The target is a bacterial protein containing an adenylyltransferase SoFic-like C-terminal domain: MALTLGLPVLYLSRYINQHKPSYYSLLQSTRDTNDWEAWLLFMLEAVEKTSQQTTVLIKQIRDLMQYHKIALRDRLPKIYSQDLINNMFCHPYTKIDFVANELQVSRQTAARYLDEIVSIGLLSKHKVGKENYYLNDDLFQLLSAVGQKNLV

The starting design is a 64-residue minibinder: DNFLNRQLSLLQDPEAEARRLIAELRRVSREAGSMGGAEYNRAIREIVEGLYSLLRQLFEISNI

Predicted complex (target, then binder):
């Protein structure tokens, strides 16, 4: 699941950037006074908070993925597979080539699968240049909220 | 689905361990005046090693 890779590091980086003056002040104080308790506490709190935030987001992605799995299995049982669900959640978008490669089907079959999923509302189709992108709107919205959330 | 559950399980350990280390650091800070220097240094070193382990765990989770 490439989408969830980097999330803990992303949250940790954002936490440090949001507290950048404190981070640098504590690092300098630690070097100057050998009093690294405050810096150590800052880093441990960053790990705790980022682990919490990542856990919440992954639970939300899991719940959304389960919702899509049930909907796809009930409404499009002929094309349903775990690999298709995994592809839809690897990134907030997918493409015919991604599906064809990951499911080992022809491009024609991959396009048909994706268009059927669009027809039941789980993806939306967008043309960017010469390529069609299939956006997982629910996942995109979930990830967009992360970008706007204050980590303090 | 099994991948996400694995990530959630892996993340529970770093969160809980960070919370435990924070509590231990706060205890050490409160009790520093009554600790011997060797005892204090050992306690702090163990917390630092714990932080290093947590950072490694977060990096590994991020690369799965």
């Amino acid at each position: 699941m490439a989408l969830t890779l980097g999330l803990p590091v992303l949250y940790l980086s954002r936490y440090i950037n949001q507290h950048k003056p404190s981070y640098y002040s504590l690092l300098q104080s630690t070097r100057d006074t050998n009093d690294w308790e405050a810096w150590l506490l800052f880093m441990l709190e960053a790990v705790e908070k980022t682990s919490q935030q990542t856990t919440v987001l992954i639970k939300q992605i899991r719940d959304l993925m389960q919702y899509h799995k049930i909907a796809l299995r009930d409404r499009l049982p002929k094309i349903y597979s775990q690999d298709l669900i995994n592809n839809m959640f690897c990134h907030p978008y997918t493409k015919i080539d991604f599906v064809a490669n990951e499911l080992q089907v022809s491009r024609q079959t991959a396009a048909r699968y994706l268009d059927e999923i669009v027809s039941i509302g789980l993806l939306s189709k967008h043309k960017v240049g010469k390529e069609n992108y299939y956006l997982n709107d629910d996942l995109f919205q979930l990830l967009s909220a992360v970008g706007q959330k204050n980590l303090v | 689905d099994n991948f996400l559950n694995r990530q959630l399980s892996l993340l529970q350990d770093p969160e809980a361990e960070a919370r435990r280390l924070i509590a231990e650091l706060r205890r050490v800070s409160r009790e520093a005046g009554s600790m011997g220097g060797a005892e204090y240094n050992r306690a702090i070193r163990e917390i630092v090693e714990g932080l290093y382990s947590l950072l490694r765990q977060l990096f590994e989770i991020s690369n799965i």

The binder lays two helices across a mostly helical site. Down its middle run the target's hydrophobic Leu40, Leu41, Leu44, Val47 and Ile58, bordered by the acidic Glu37, Glu45 and Glu48 and, toward one end, the basic Lys59 and Arg62. The target's N-terminal stretch around Pro8 lies alongside. Every structure and binding outcome here is computed, and none is measured.

Each round edits the current lead, the best design so far. What happens when the first applies L25G/L58A to the starting design? Binder Leu25 rests against target Leu40 and Leu41, and binder Leu58 against target Pro8 and Val47.

Prediction: A large loss, and the binder can no longer be placed with confidence. Stripping hydrophobic contact from both helices is the likely cause, and glycine may also loosen the first helix. Neither edit is kept.

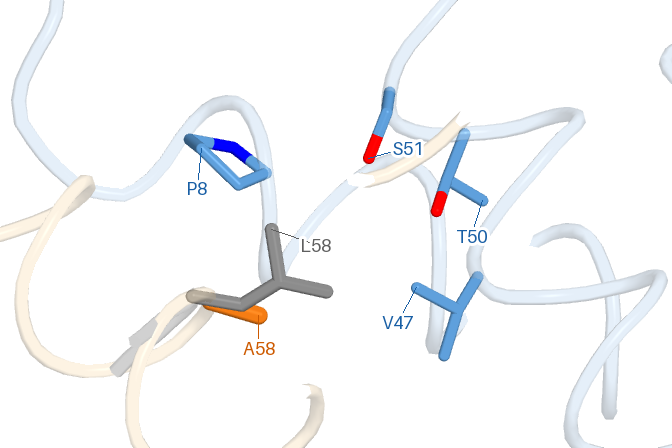
L58A overlaid on the earlier pose near target Pro8 and Val47, with the old side chain gray, the new one orange and target residues blue. In every panel, a dashed line is a polar contact in that particular model; some don't hold up in repeat predictions, and the text doesn't count them.

Is there room for S62Y? Binder Ser62, near the end of the second helix, only grazes the target from Leu5 to Val9.

Prediction: A loss, with no reliable bound arrangement. Tyrosine may be too bulky this close to the target's chain, so serine stays.

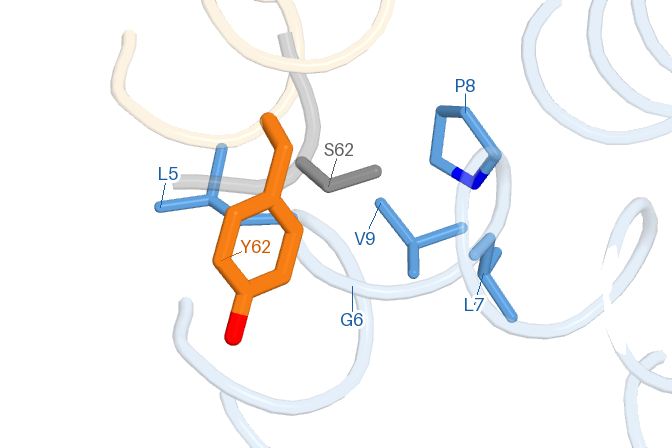
S62Y beside target residues Leu5 through Val9.

What does V48R do? Binder Val48, in the second helix, touches target Leu40.

Prediction: A gain, and V48R enters the current lead. Arg48 keeps the Leu40 contact and also reaches target Trp36, although binder Leu51 loses target Trp39. Arginine's long side chain probably covers surface that valine cannot reach.

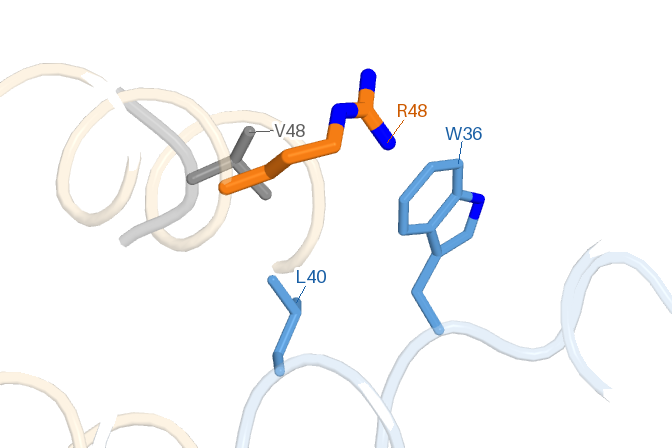
V48R with target Trp36 and Leu40.

How does the binder's N-terminus take D1Y/F3W? Asp1 forms a salt bridge with target Lys69, while Phe3 lies against target Met1, Thr4 and Leu5.

Prediction: The pair brings a large loss. Tyr1 merely brushes the target, Trp3 settles on target Leu3 and Thr4, and binder Gln7 leaves target Ile58. The missing salt bridge or the larger ring at position 3 could be responsible.

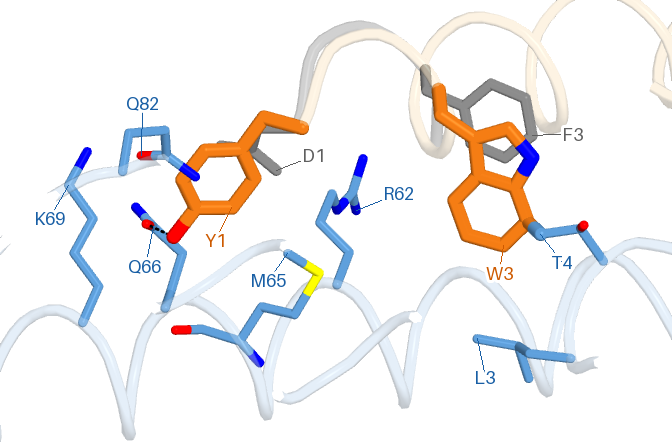
D1Y/F3W with target residues including Leu3, Thr4 and Lys69.

What about L8I/I64M? Binder Leu8 sits against target Thr55, Ile58 and Lys59, and the terminal Ile64 skims target Leu5.

Prediction: A gain, so both edits carry forward. Ile8 contacts target Ile58, Lys59 and Arg62, while Met64 remains peripheral. Binder Leu4 picks up target Met1 and binder Leu11 picks up target Pro8, though binder Phe3 loses target Thr4. A better-seated first helix is plausible, but neither edit can be credited alone.

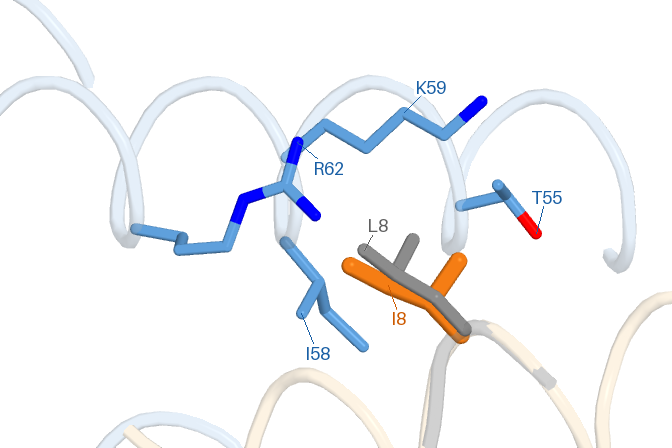
L8I among target Thr55, Ile58, Lys59 and Arg62.

Where does R19E/R48V leave the design? Binder Arg19 makes a salt bridge with target Glu48, and binder Arg48 covers target Trp36 and Leu40.

Prediction: This round is a loss. Glu19 puts a negative charge beside target Glu48, Val48 gives up Trp36, and binder Leu55 loses target Met43. Undoing the earlier gain at position 48 probably contributes, and repulsion may add to it.

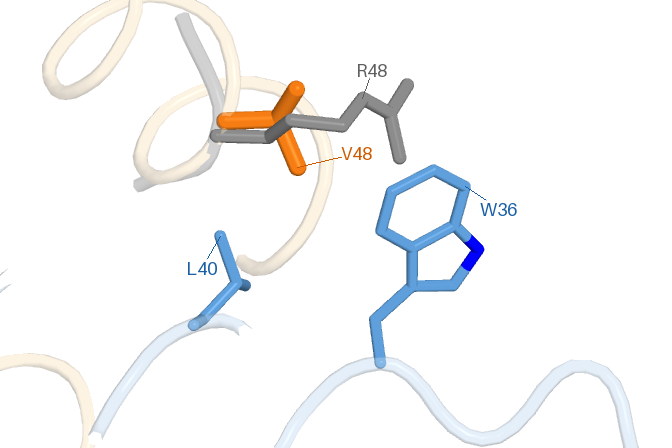
R48V next to target Trp36 and Leu40.

Does I8E suit the basic end of the site? Binder Ile8 lies against target Ile58, Lys59 and Arg62.

Prediction: A large loss, even though Glu8 forms salt bridges with both Lys59 and Arg62. Its contact with Ile58 is gone, which suggests that hydrophobic packing matters more here than matching charges. Salt bridges often fail to repay the cost of pulling a charged group out of water.

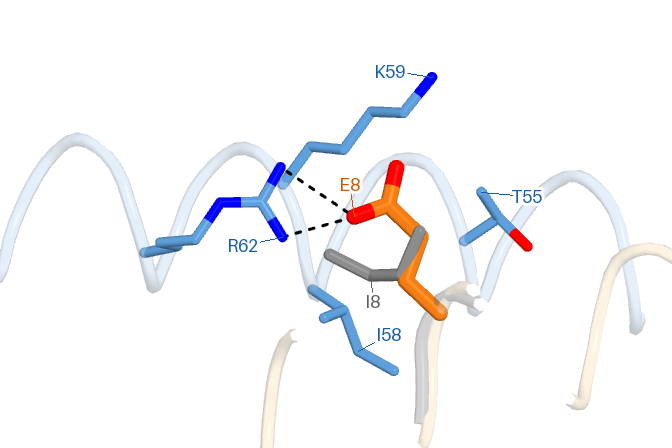
I8E with target Thr55, Ile58, Lys59 and Arg62.

What comes of L21A/Y40R? Binder Leu21 contacts target Leu44, and binder Tyr40 hydrogen-bonds to target Glu37.

Prediction: Little change, and the current lead stands. Ala21 still reaches Leu44, and Arg40 forms salt bridges with target Asp35 and Glu37. Both edits may be tolerated, or their effects may cancel.

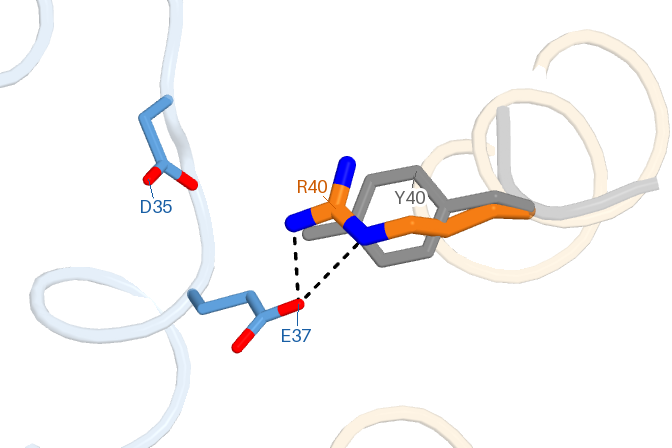
Y40R near target Asp35 and Glu37.

How does M64Y play out at the binder's C-terminus? Met64 makes only glancing contact with target Leu5.

Prediction: It comes out as a loss. Tyr64 rests more fully against Leu5, so the contacts do not explain the result.

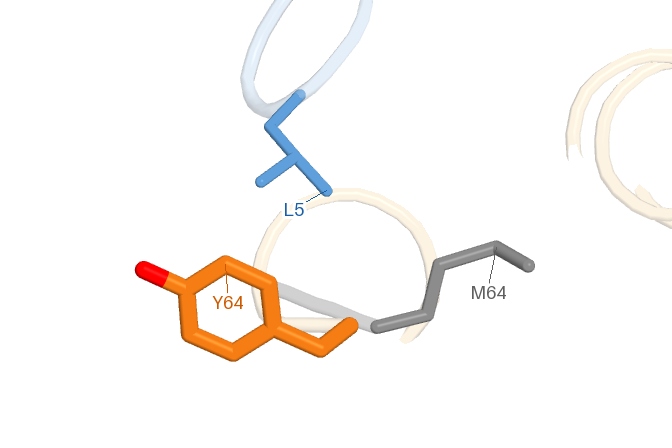
M64Y beside target Leu5.

What is the effect of L11S/L55Q? Binder Leu11 touches target Pro8 and Thr54, and binder Leu55 meets target Met43.

Prediction: A loss. Ser11 contacts target Thr54 and Thr55 but not Pro8, and Gln55 hardly reaches Met43. Binder Leu4 and Gln7 also let go of target Thr4, while binder Gln12 gains Thr55. Either polar replacement could be thinning the hydrophobic packing.

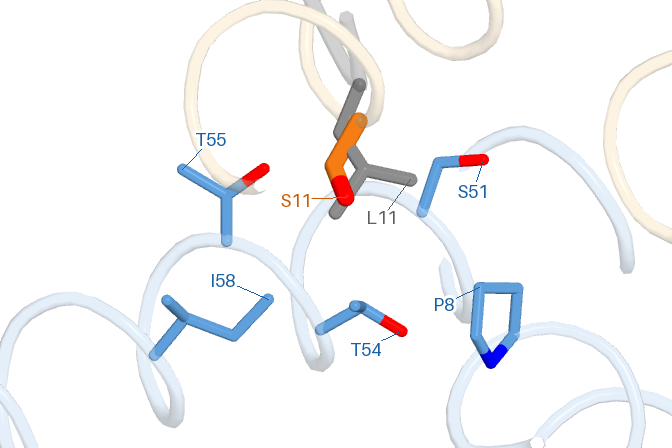
L11S with target residues including Pro8, Thr54 and Thr55.

And L11D/I44V? Binder Leu11 again starts against target Pro8 and Thr54, while binder Ile44 leans on target Trp36.

Prediction: Here the loss is large. Asp11 holds no stable target contact, Val44 only skims target Trp36 and Leu40, and binder Leu4 loses target Met1, Thr4 and Ile58. Both rounds at position 11 fit a preference for a hydrophobic side chain, though each includes a second edit.

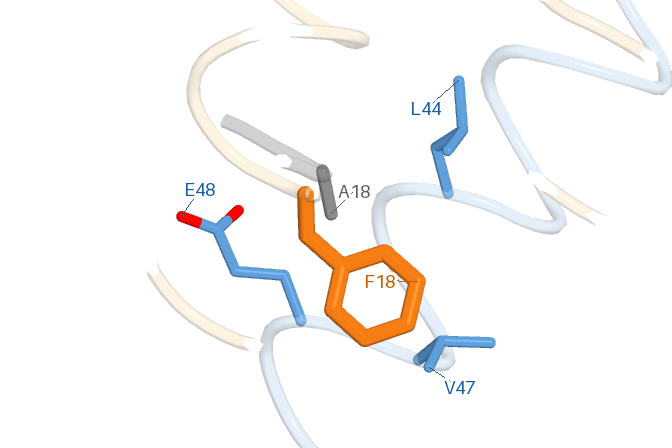
L11D, with the old binder overlaid on the new pose.

Does removing a charge with E15Q matter? Binder Glu15 lies against target Gln52.

Prediction: Essentially no change, so Glu15 stays. Gln15 makes the same contact, suggesting that the charge contributes little.

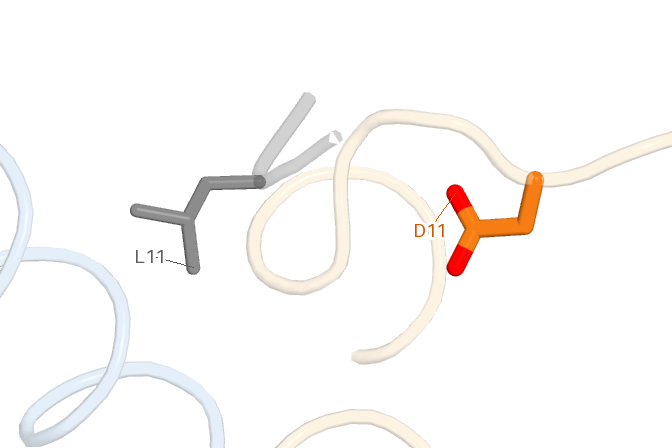
E15Q near target Glu48, Ser51 and Gln52.

What does shortening a side chain with I47V do? Binder Ile47 touches target Leu40.

Prediction: The variant is about level with the current lead and is not kept. Valine still reaches Leu40, so isoleucine's extra carbon appears dispensable.

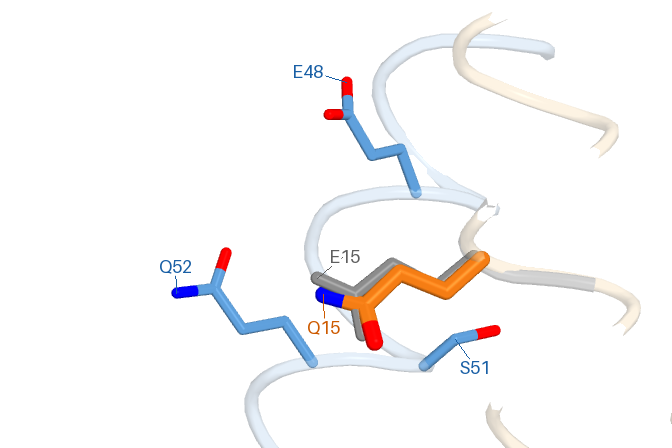
I47V with target Leu40 and Leu44.

How does the first helix respond to P14T? Binder Pro14 is only loosely in touch with target Val47 and Ser51.

Prediction: A gain, and P14T joins the current lead. Thr14 makes firmer contact with Ser51. Replacing proline also restores a backbone amide hydrogen, so the benefit may come from a more regular helix as well as closer packing.

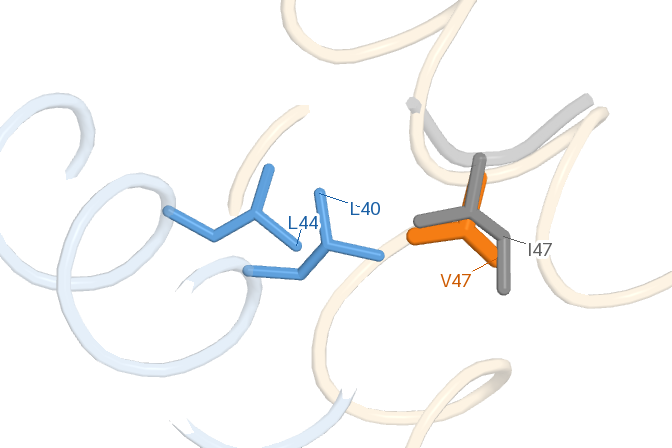
P14T beside target Val47 and Ser51.

What follows from S29K? Binder Ser29 donates a hydrogen bond to target Glu37.

Prediction: No appreciable change, and serine remains. Lys29 lies against Glu37 without forming a salt bridge, apparently trading one modest interaction for another.

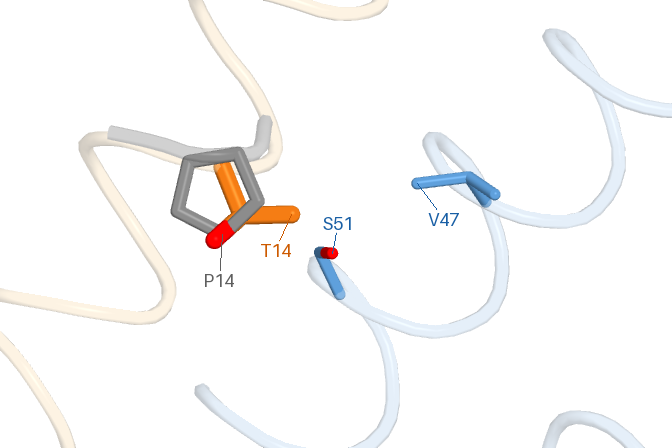
S29K next to target Glu37.

How do the aromatic rings of R19F/L58F fare? Binder Arg19 pairs with target Glu48, and binder Leu58 contacts target Pro8 and Val47.

Prediction: Roughly a tie, leaving the current lead in place. Phe58 keeps those contacts and adds target Leu12, Thr50 and Ser51. Phe19 rests on Glu48 without the salt bridge, and binder Ala18 loses target Val47. Added packing may offset what is given up.

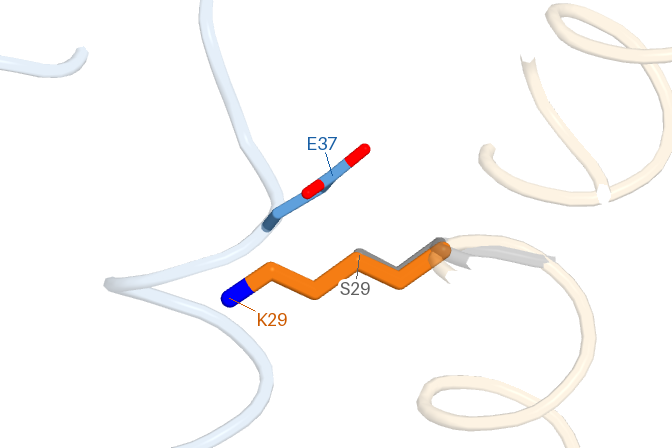
L58F among target Pro8, Leu12, Val47, Thr50 and Ser51.

What about R19Y/S62L? Binder Arg19 has its salt bridge to target Glu48. In the current lead, binder Ser62 nestles against target Gly6 and Val9 and hydrogen-bonds to the backbone of each.

Prediction: Together they give a loss. Tyr19 scarcely meets Glu48, and Leu62 exchanges its hydrogen bonds for contact with target Leu7, Pro8 and Ile58. Some packing appears elsewhere, but binder Leu4 and Gln7 lose target Thr4. Alongside S62Y, this suggests that position 62 prefers a small residue, though R19Y may share the blame.

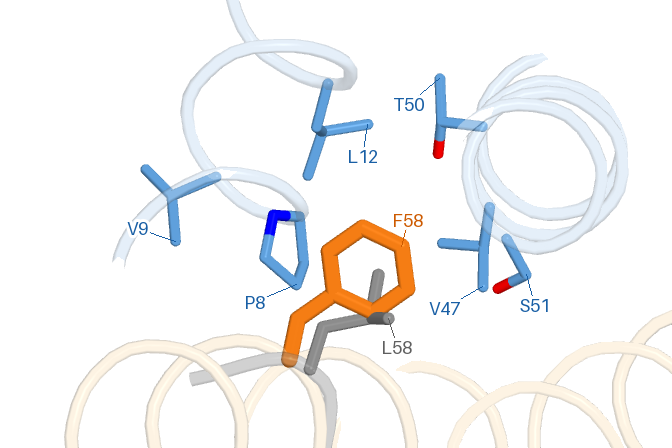
S62L near target Leu7, Pro8 and Ile58, with the old binder overlaid on the new pose.

What does adding a hydroxyl with F3Y bring? Binder Phe3 now only brushes target Thr4.

Prediction: About the same result, so the edit is not carried forward. Tyr3 touches target Met1 and hydrogen-bonds to its backbone, and binder Ser62 gains target Pro8. A bond to a probably mobile chain end may be worth little.

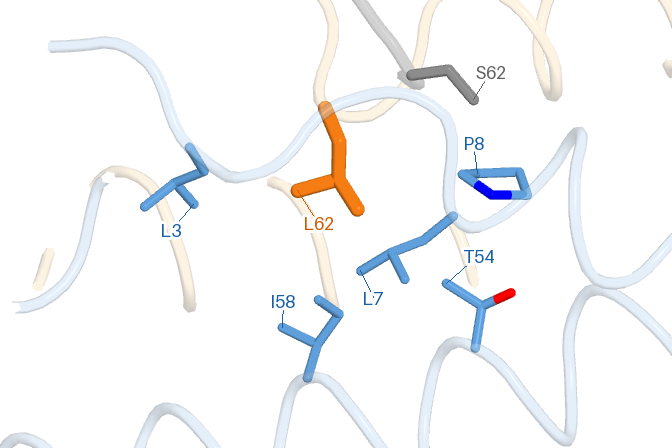
F3Y with target Met1, Ala2, Thr4 and Leu5.

The best design of the series carries L8I/P14T/V48R/I64M, a large predicted gain over the start with a confidently modelled interface: DNFLNRQISLLQDTEAEARRLIAELRRVSREAGSMGGAEYNRAIREIREGLYSLLRQLFEISNM

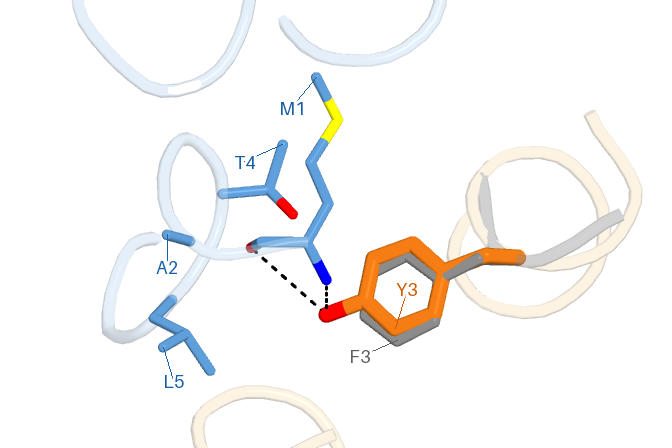

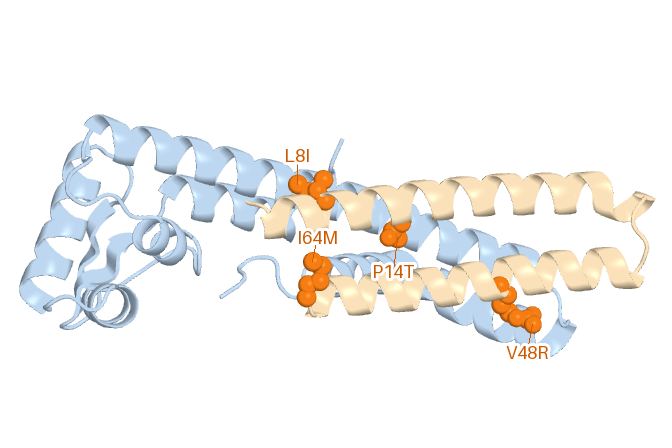

The final complex, with the target pale blue, the binder pale orange and side chains that differ from the start as orange spheres.

The predictions favor a continuous hydrophobic face across both binder helices. On the first, Leu4 and Ile8 meet target Ile58, Leu11 meets target Pro8 and Thr54, and Ile22 and Leu25 cover the patch around target Leu41. On the second, Ile44, Leu51, Leu55 and Leu58 follow target Trp36, Met43, Leu44 and Val47. The cleanest evidence is at binder position 8, where isoleucine far outranks glutamate. Support for the others comes from paired edits or modelled contacts alone.

Around that face, the predictions favor arginine at binder position 48, long enough to reach target Trp36, threonine over proline at 14, and a small serine at 62 against the target's backbone. Binder positions 15, 29 and 47 accept the substitutions tried.

They disfavor shrinking the central leucines to glycine or alanine, putting acids at binder positions 8 or 11, and adding bulk at 62. Extra salt bridges and extra contacts at the chain ends are no guarantee of a predicted gain.